The starting design, a 67-residue minibinder, lay against a DUF2625 family protein from Leifsonia, touching it with a helix, a loop and a strand.

Target sequence: MAGLQLTEWSTLGAIAVHTGGLLLDNRWLRMLGGGAHGLPALAEQNSLESSRSHLVVAFDVLGGQFAIDGGGLGIAAGEVCYWGPDTLAWSGIGVGYSAFLRWALGGGLAEFYGSLRWEGWQEENRVLRMDQGWSLYPPPFAEQGKDANAVSRASVPFGELLGFYADVARQL

Starting binder: MSKKEKKKIIKKRKKKVKKEFKEKFGDSEEFEEFKRALDILYELRIQNNGDPSDVTAIFGGEEVKIL

The two are predicted to dock like this:
Amino acid sequence: MAGLQLTEWSTLGAIAVHTGGLLLDNRWLRMLGGGAHGLPALAEQNSLESSRSHLVVAFDVLGGQFAIDGGGLGIAAGEVCYWGPDTLAWSGIGVGYSAFLRWALGGGLAEFYGSLRWEGWQEENRVLRMDQGWSLYPPPFAEQGKDANAVSRASVPFGELLGFYADVARQL
Amino acid sequence: MSKKEKKKIIKKRKKKVKKEFKEKFGDSEEFEEFKRALDILYELRIQNNGDPSDVTAIFGGEEVKIL
């Protein structure tokens, strides 16, 4: 673990200290860094309470999030996991932060998000502000929401989007 | 294209991006630290054989395309 943790912390530290954040794949994935208008700093997002369970490292425009399991998600400590509007549950992607970033930089997002993306999403996403996300209706967790091309969508404040999915997840 | 030729093209791109950033933002300790982050990102890009995603970095309050 020491060698893997040194590599993971070096990569994460570089993003957190030396950038305000990164926007990947037409601004779809927002990697947390030192902070920007509408995008929390890694440290701000991961207050003392939240960082004990897992460390959130990225948000996507649908309200999904990637986090490093700190032991509290029960999946695989030190690995990156995803929580998204399609499942409303954490699942592991099977790698640490450096490999996750390499995968995201290298086209992995296209297959990962395939069914969650719609025709023309790149052009629409270009004008989305970092404090906004896409609300899909019917939502991706619903049977009628499984085809992103067949749903309506609107840009909404990102905090409202996260709050909606958190409320839904509590009721399941 | 061979891995060696691909690495050469990517490294040339990195040098061009660093030059453009220096012209836009000047020299500073913040910029030197940012260049270290760019080195990491370009090294990760070189190690990847998939179709590359674009990347925009936030620096100095601005969004700047870097990959």

Every structure and effect described here comes from a computer model's assessment of the interface, not from measurement.

The binder's second helix set Ala37, Leu41 and Leu44 against the target's Ala14, Leu22 and Leu101, respectively. The following loop met target Gly106 and Asp25, and the first strand paired backbone to backbone with target Gly20, Gly21 and Leu23. Each trial altered the template, the best design up to that point.

The first trial, E33N/E63H, was predicted to be helpful. Helix residue 33 still rested on the target's His18 but lost its hydrogen bond there. On the second strand, His63 hydrogen-bonded to target Arg27, replacing glutamate's salt bridge, while binder Gln47 and Asn48 gained bonds to target Arg102. Neither swap could be credited alone, and both entered the template.

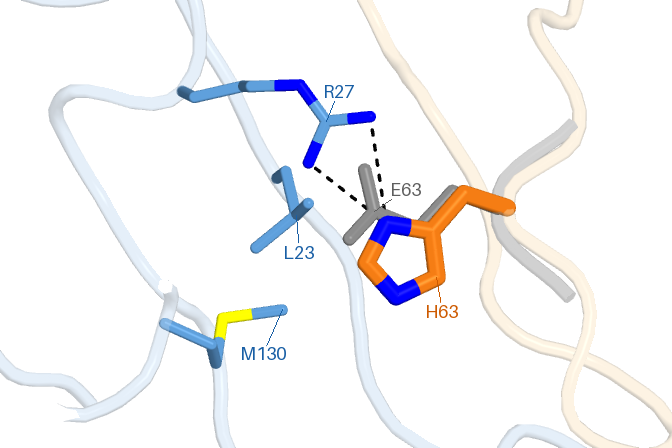
E63H beside target Leu23, Arg27 and Met130, with the old side chain gray, the new one orange and target residues blue. In every panel, a dashed line is a polar contact in that particular model; a bond that most other predictions lack is treated as absent in the text.

T56I, in the first strand, was computed to be unfavorable. Isoleucine kept threonine's backbone bond and packing with target Leu23 and also touched Arg27. Binder Phe34 and Gln47 lost packing elsewhere, so the larger, nonpolar side chain may have shifted the fit.

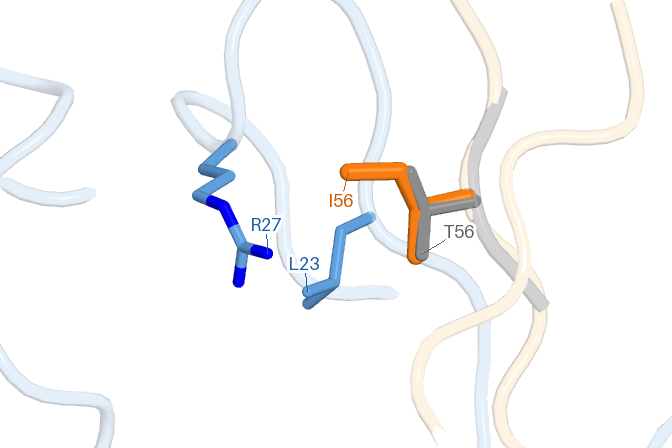
T56I with target Leu23 and Arg27.

L44M proved favorable in the computation and joined the template. Methionine retained leucine's contacts with target Leu101, Arg102 and Leu105 and reached Ser98 as well. Its longer, flexible chain probably followed this helical surface more closely.

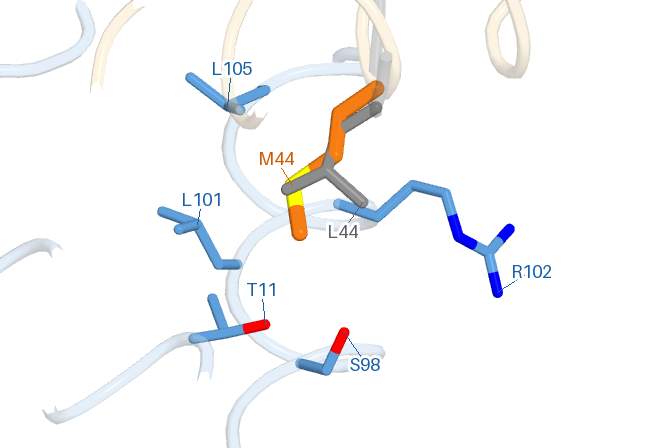
L44M among target Thr11, Ser98, Leu101, Arg102 and Leu105.

Q47E/N48S/D54K was predicted to be very harmful, and the model could not place the binder reliably. In the template, Gln47 and Asn48 had hydrogen-bonded to target Arg102, and loop residue Asp54 to the backbone of target Asp25 and Asn26. This trial could not apportion the damage.

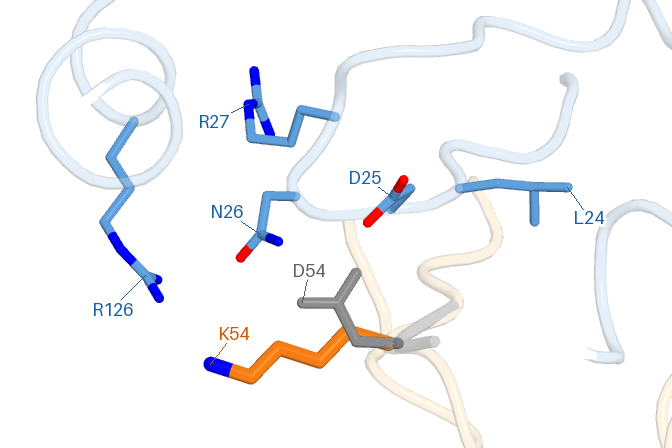
D54K near target Leu24, Asp25, Asn26 and Arg27.

D54K alone was also computed to be strongly unfavorable, again leaving no trustworthy pose. Lysine might have seemed a natural partner for target Asp25, yet this swap sufficed to upset the model. Aspartate's hydrogen bond to the target's Asn26 backbone, which lysine's side chain could not accept, plausibly mattered more than charge.

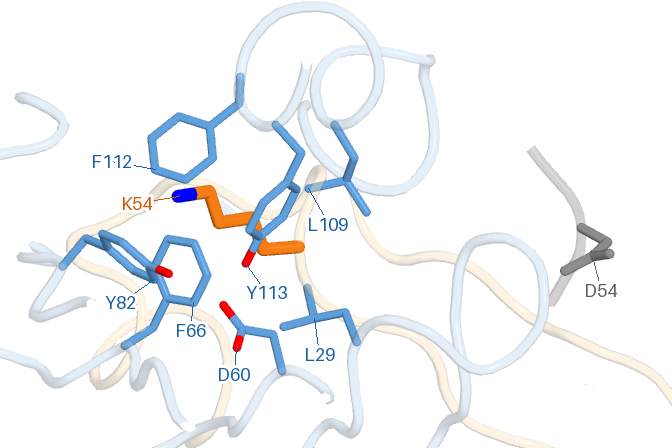
D54K laid onto the earlier design's pose, with target Leu29, Asp60, Phe66 and Tyr82.

T56I/H63E was predicted to be harmless but brought no gain, so the template stood. Glu63 restored the salt bridge to target Arg27 and gave up histidine's contact with Met130, while Ile56 held Leu23 without touching Arg27. The salt bridge may have offset a cost from isoleucine.

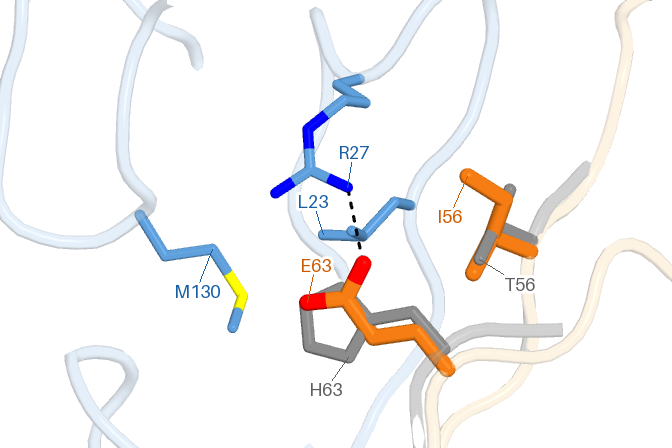
T56I/H63E beside target Leu23, Arg27 and Met130.

For F25Y/Y42F/T56I, the computed effect was unfavorable. Binder positions 25 and 42, on the first and second helices, had no lasting target contact before or after. Ile56 again leaned on target Arg27, echoing its showing alone, although the aromatic swaps could have acted indirectly.

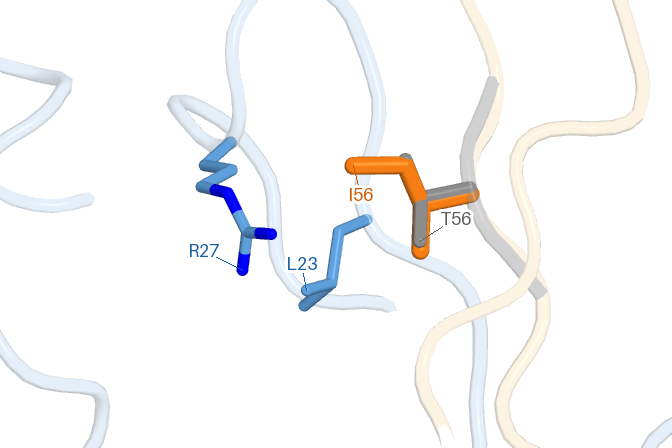
T56I with target Leu23 and Arg27.

I46E/Q47E, on the second helix, was predicted to be harmful. Position 46 stayed clear of the target, and Glu47 traded glutamine's hydrogen bond and packing on target Arg102 for a salt bridge. Binder Phe34 and Val55 lost nonpolar contacts, which an exposed charge pair perhaps could not repay.

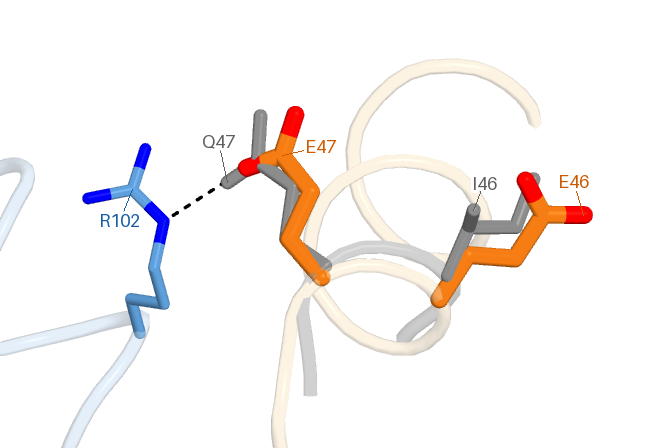
I46E/Q47E near target Arg102.

F34L/A37V/L41S came out as strongly unfavorable in the computation. Val37 pressed on target Thr19, which alanine had only grazed, but Leu34 lost phenylalanine's contact there and Ser41 abandoned target Leu22. Stripping nonpolar bulk from this helix face was a likely cause.

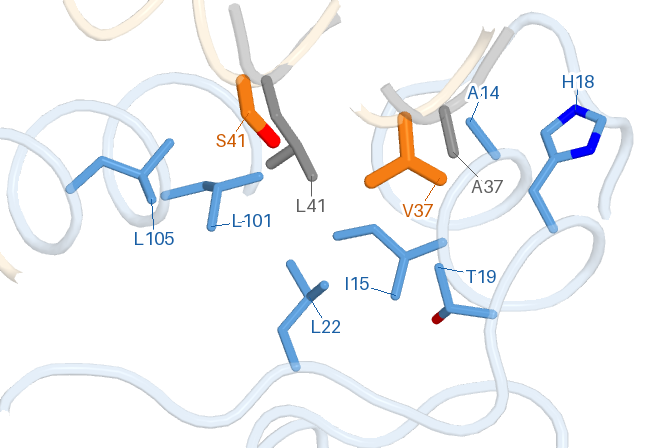
A37V and L41S facing target Ala14, Thr19, Leu22 and Leu105.

A37F/L41I/D51Y was predicted to be harmful. Phe37 spread over target Ile15, His18, Thr19 and Leu22, and Ile41 moved from Leu22 to Leu105. In the loop, Tyr51 made a backbone bond to target Gly107, where aspartate had lacked steady contact. Binder Phe34, Met44 and Gln47 all lost packing, suggesting that the ring may have displaced the helix.

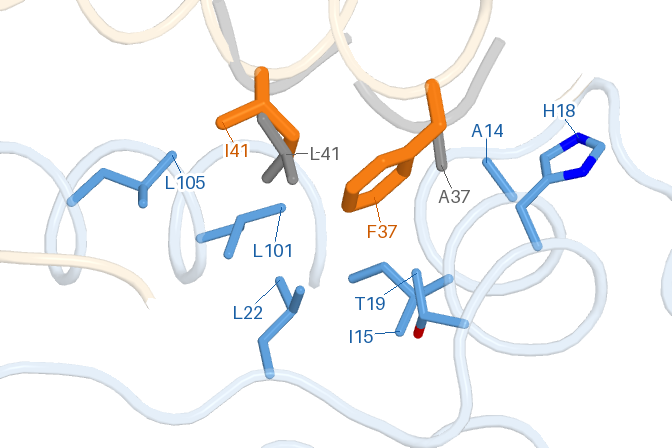
A37F and L41I facing target Ile15, His18, Thr19, Leu22 and Leu105.

The prediction for P52L/I58V was very harmful. Strand residue Val58 kept isoleucine's contacts with target Gly20, Gly21 and Ala36. Loop residue 52 lost a faint touch on target Leu105, and binder Val55 also left that leucine. These modest changes did not explain so large a drop, though proline may have been holding the loop in shape.

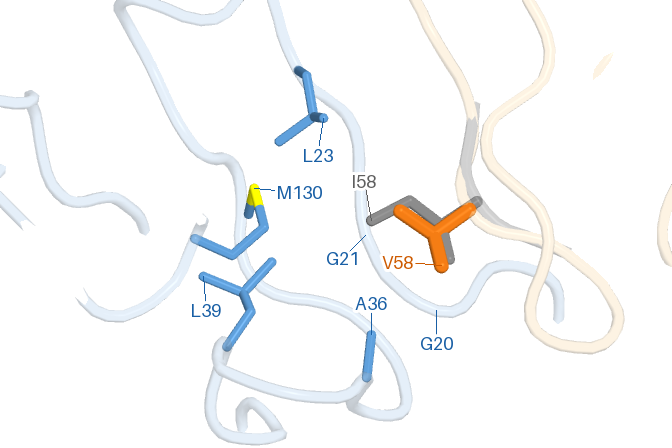
I58V beside target Gly20, Gly21, Ala36 and Met130.

M44F/T56I was computed to be strongly unfavorable. Phe44 touched all of methionine's partners plus target Thr11, and Ile56 again met target Arg27, while binder Phe34 and Gln47 lost packing. The drop exceeded that seen earlier with T56I alone, hinting that a rigid ring suited position 44 poorly.

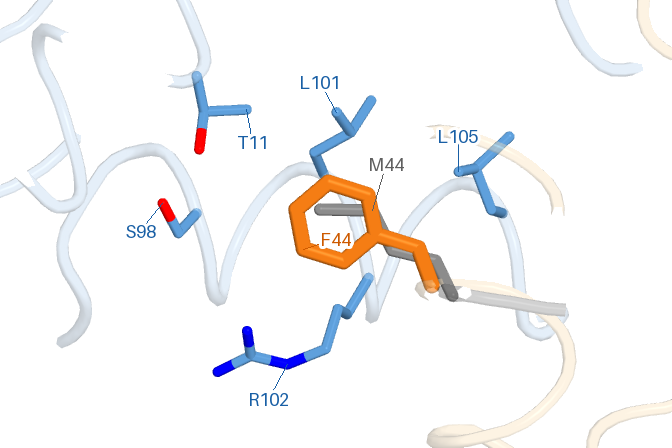
M44F among target Thr11, Ser98, Leu101, Arg102 and Leu105.

L41Q was predicted to be very harmful, with no dependable placement of the binder. Leucine had rested on target Leu22, and an amide in this oily setting would probably shed water without finding hydrogen-bond partners.

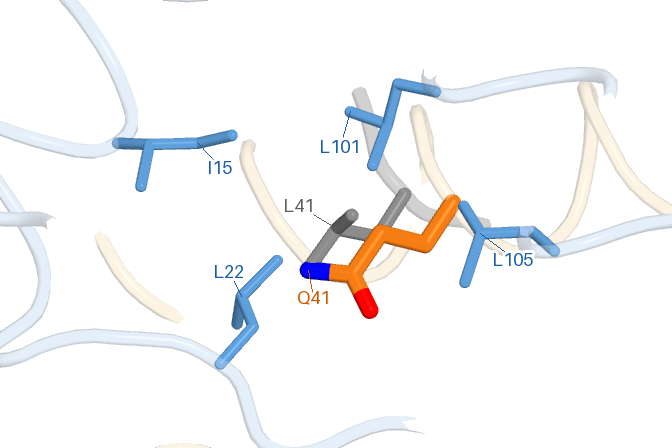
L41Q near target Ile15, Leu22, Leu101 and Leu105.

With D51M/S53N/A57K, the computed effect was strongly unfavorable and the pose uncertain. In the template, Asp51 had no steady contact, Ser53 brushed target Leu105, and strand residue Ala57 brushed Gly21 and Leu22. Larger side chains may not have fitted so near the backbone pairing, but no swap was isolated.

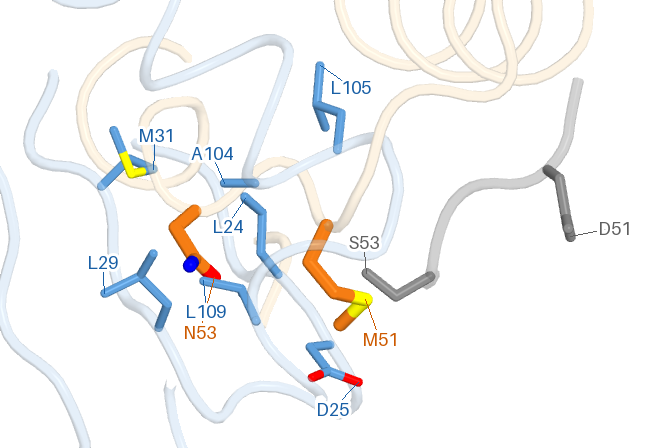
D51M and S53N laid onto the earlier design's pose, with target Leu24, Asp25, Ala104 and Leu105.

F34V/N48F/F59M was predicted to be very harmful. Val34 lost target Thr19, and strand residue 59 remained peripheral. Phe48 covered target Arg102, Leu105 and Gly106 but could not make asparagine's hydrogen bond to the Arg102 backbone. Binder Met44 also left Ser98 and Arg102, so the added ring may have cost more than it supplied.

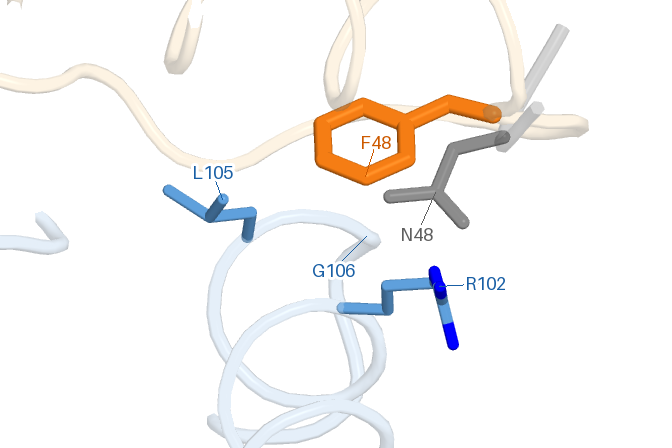
N48F against target Arg102, Leu105 and Gly106.

A37V/R45L/H63E was computed to be favorable and became the template. Val37 settled on target Ala14 and Thr19, Leu45 reached Leu105 where arginine had made no lasting contact, and Glu63 exchanged histidine's hydrogen bond to Arg27 for a salt bridge. The binder's loop gained backbone bonds, although Gln47 left target Arg102. Added nonpolar packing plausibly helped, but the three swaps shared the credit.

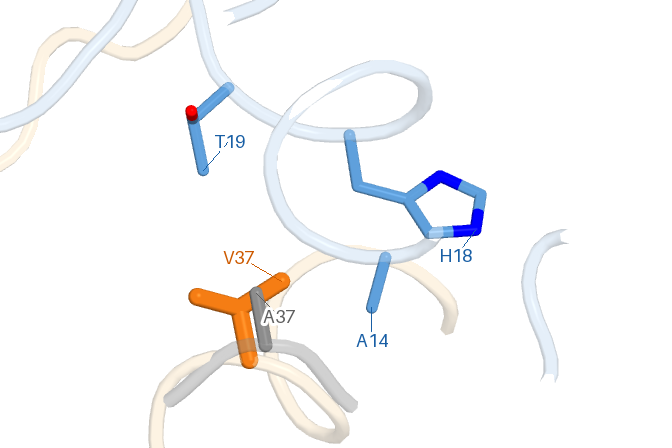
A37V against target Ala14, His18 and Thr19.

That design was the best overall, carrying E33N/A37V/L44M/R45L, with position 63 back at glutamate. Its interface was modelled with confidence and predicted to be far better than the starting one.

Final binder: MSKKEKKKIIKKRKKKVKKEFKEKFGDSEEFENFKRVLDILYEMLIQNNGDPSDVTAIFGGEEVKIL

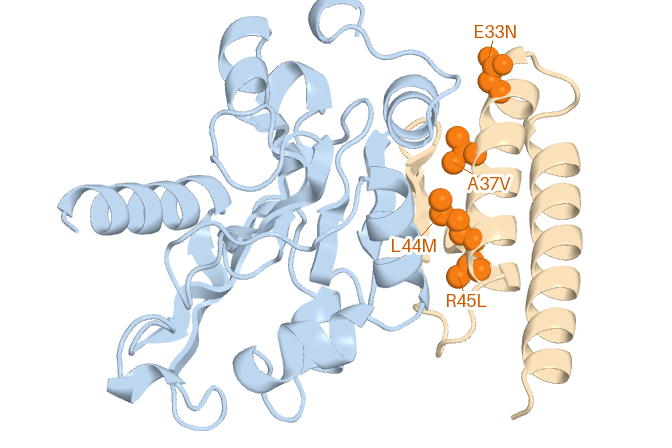
The final complex, with the target pale blue, the binder pale orange and side chains that differ from the start as orange spheres.

For this target, the predictions favored a nonpolar helix face of well-matched size. The clearest preferences were binder Leu41 on target Leu22 and flexible Met44 across target Ser98 to Leu105, with Phe34, Val37 and Leu45 supported only by combined swaps. They also favored keeping the binder's Asn48 and Asp54 for hydrogen bonds to the target backbone, Pro52 and Ser53 in the loop, and Thr56 and Ile58 along the paired strand. Binder position 63 could meet target Arg27 with glutamate or histidine.

The swaps to avoid were polar residues at 41, lysine at 54 and probably isoleucine at 56, and every design with a new aromatic ring at 37, 44 or 48 fared worse. Extra contacts or an inviting opposite charge did not by themselves improve the prediction.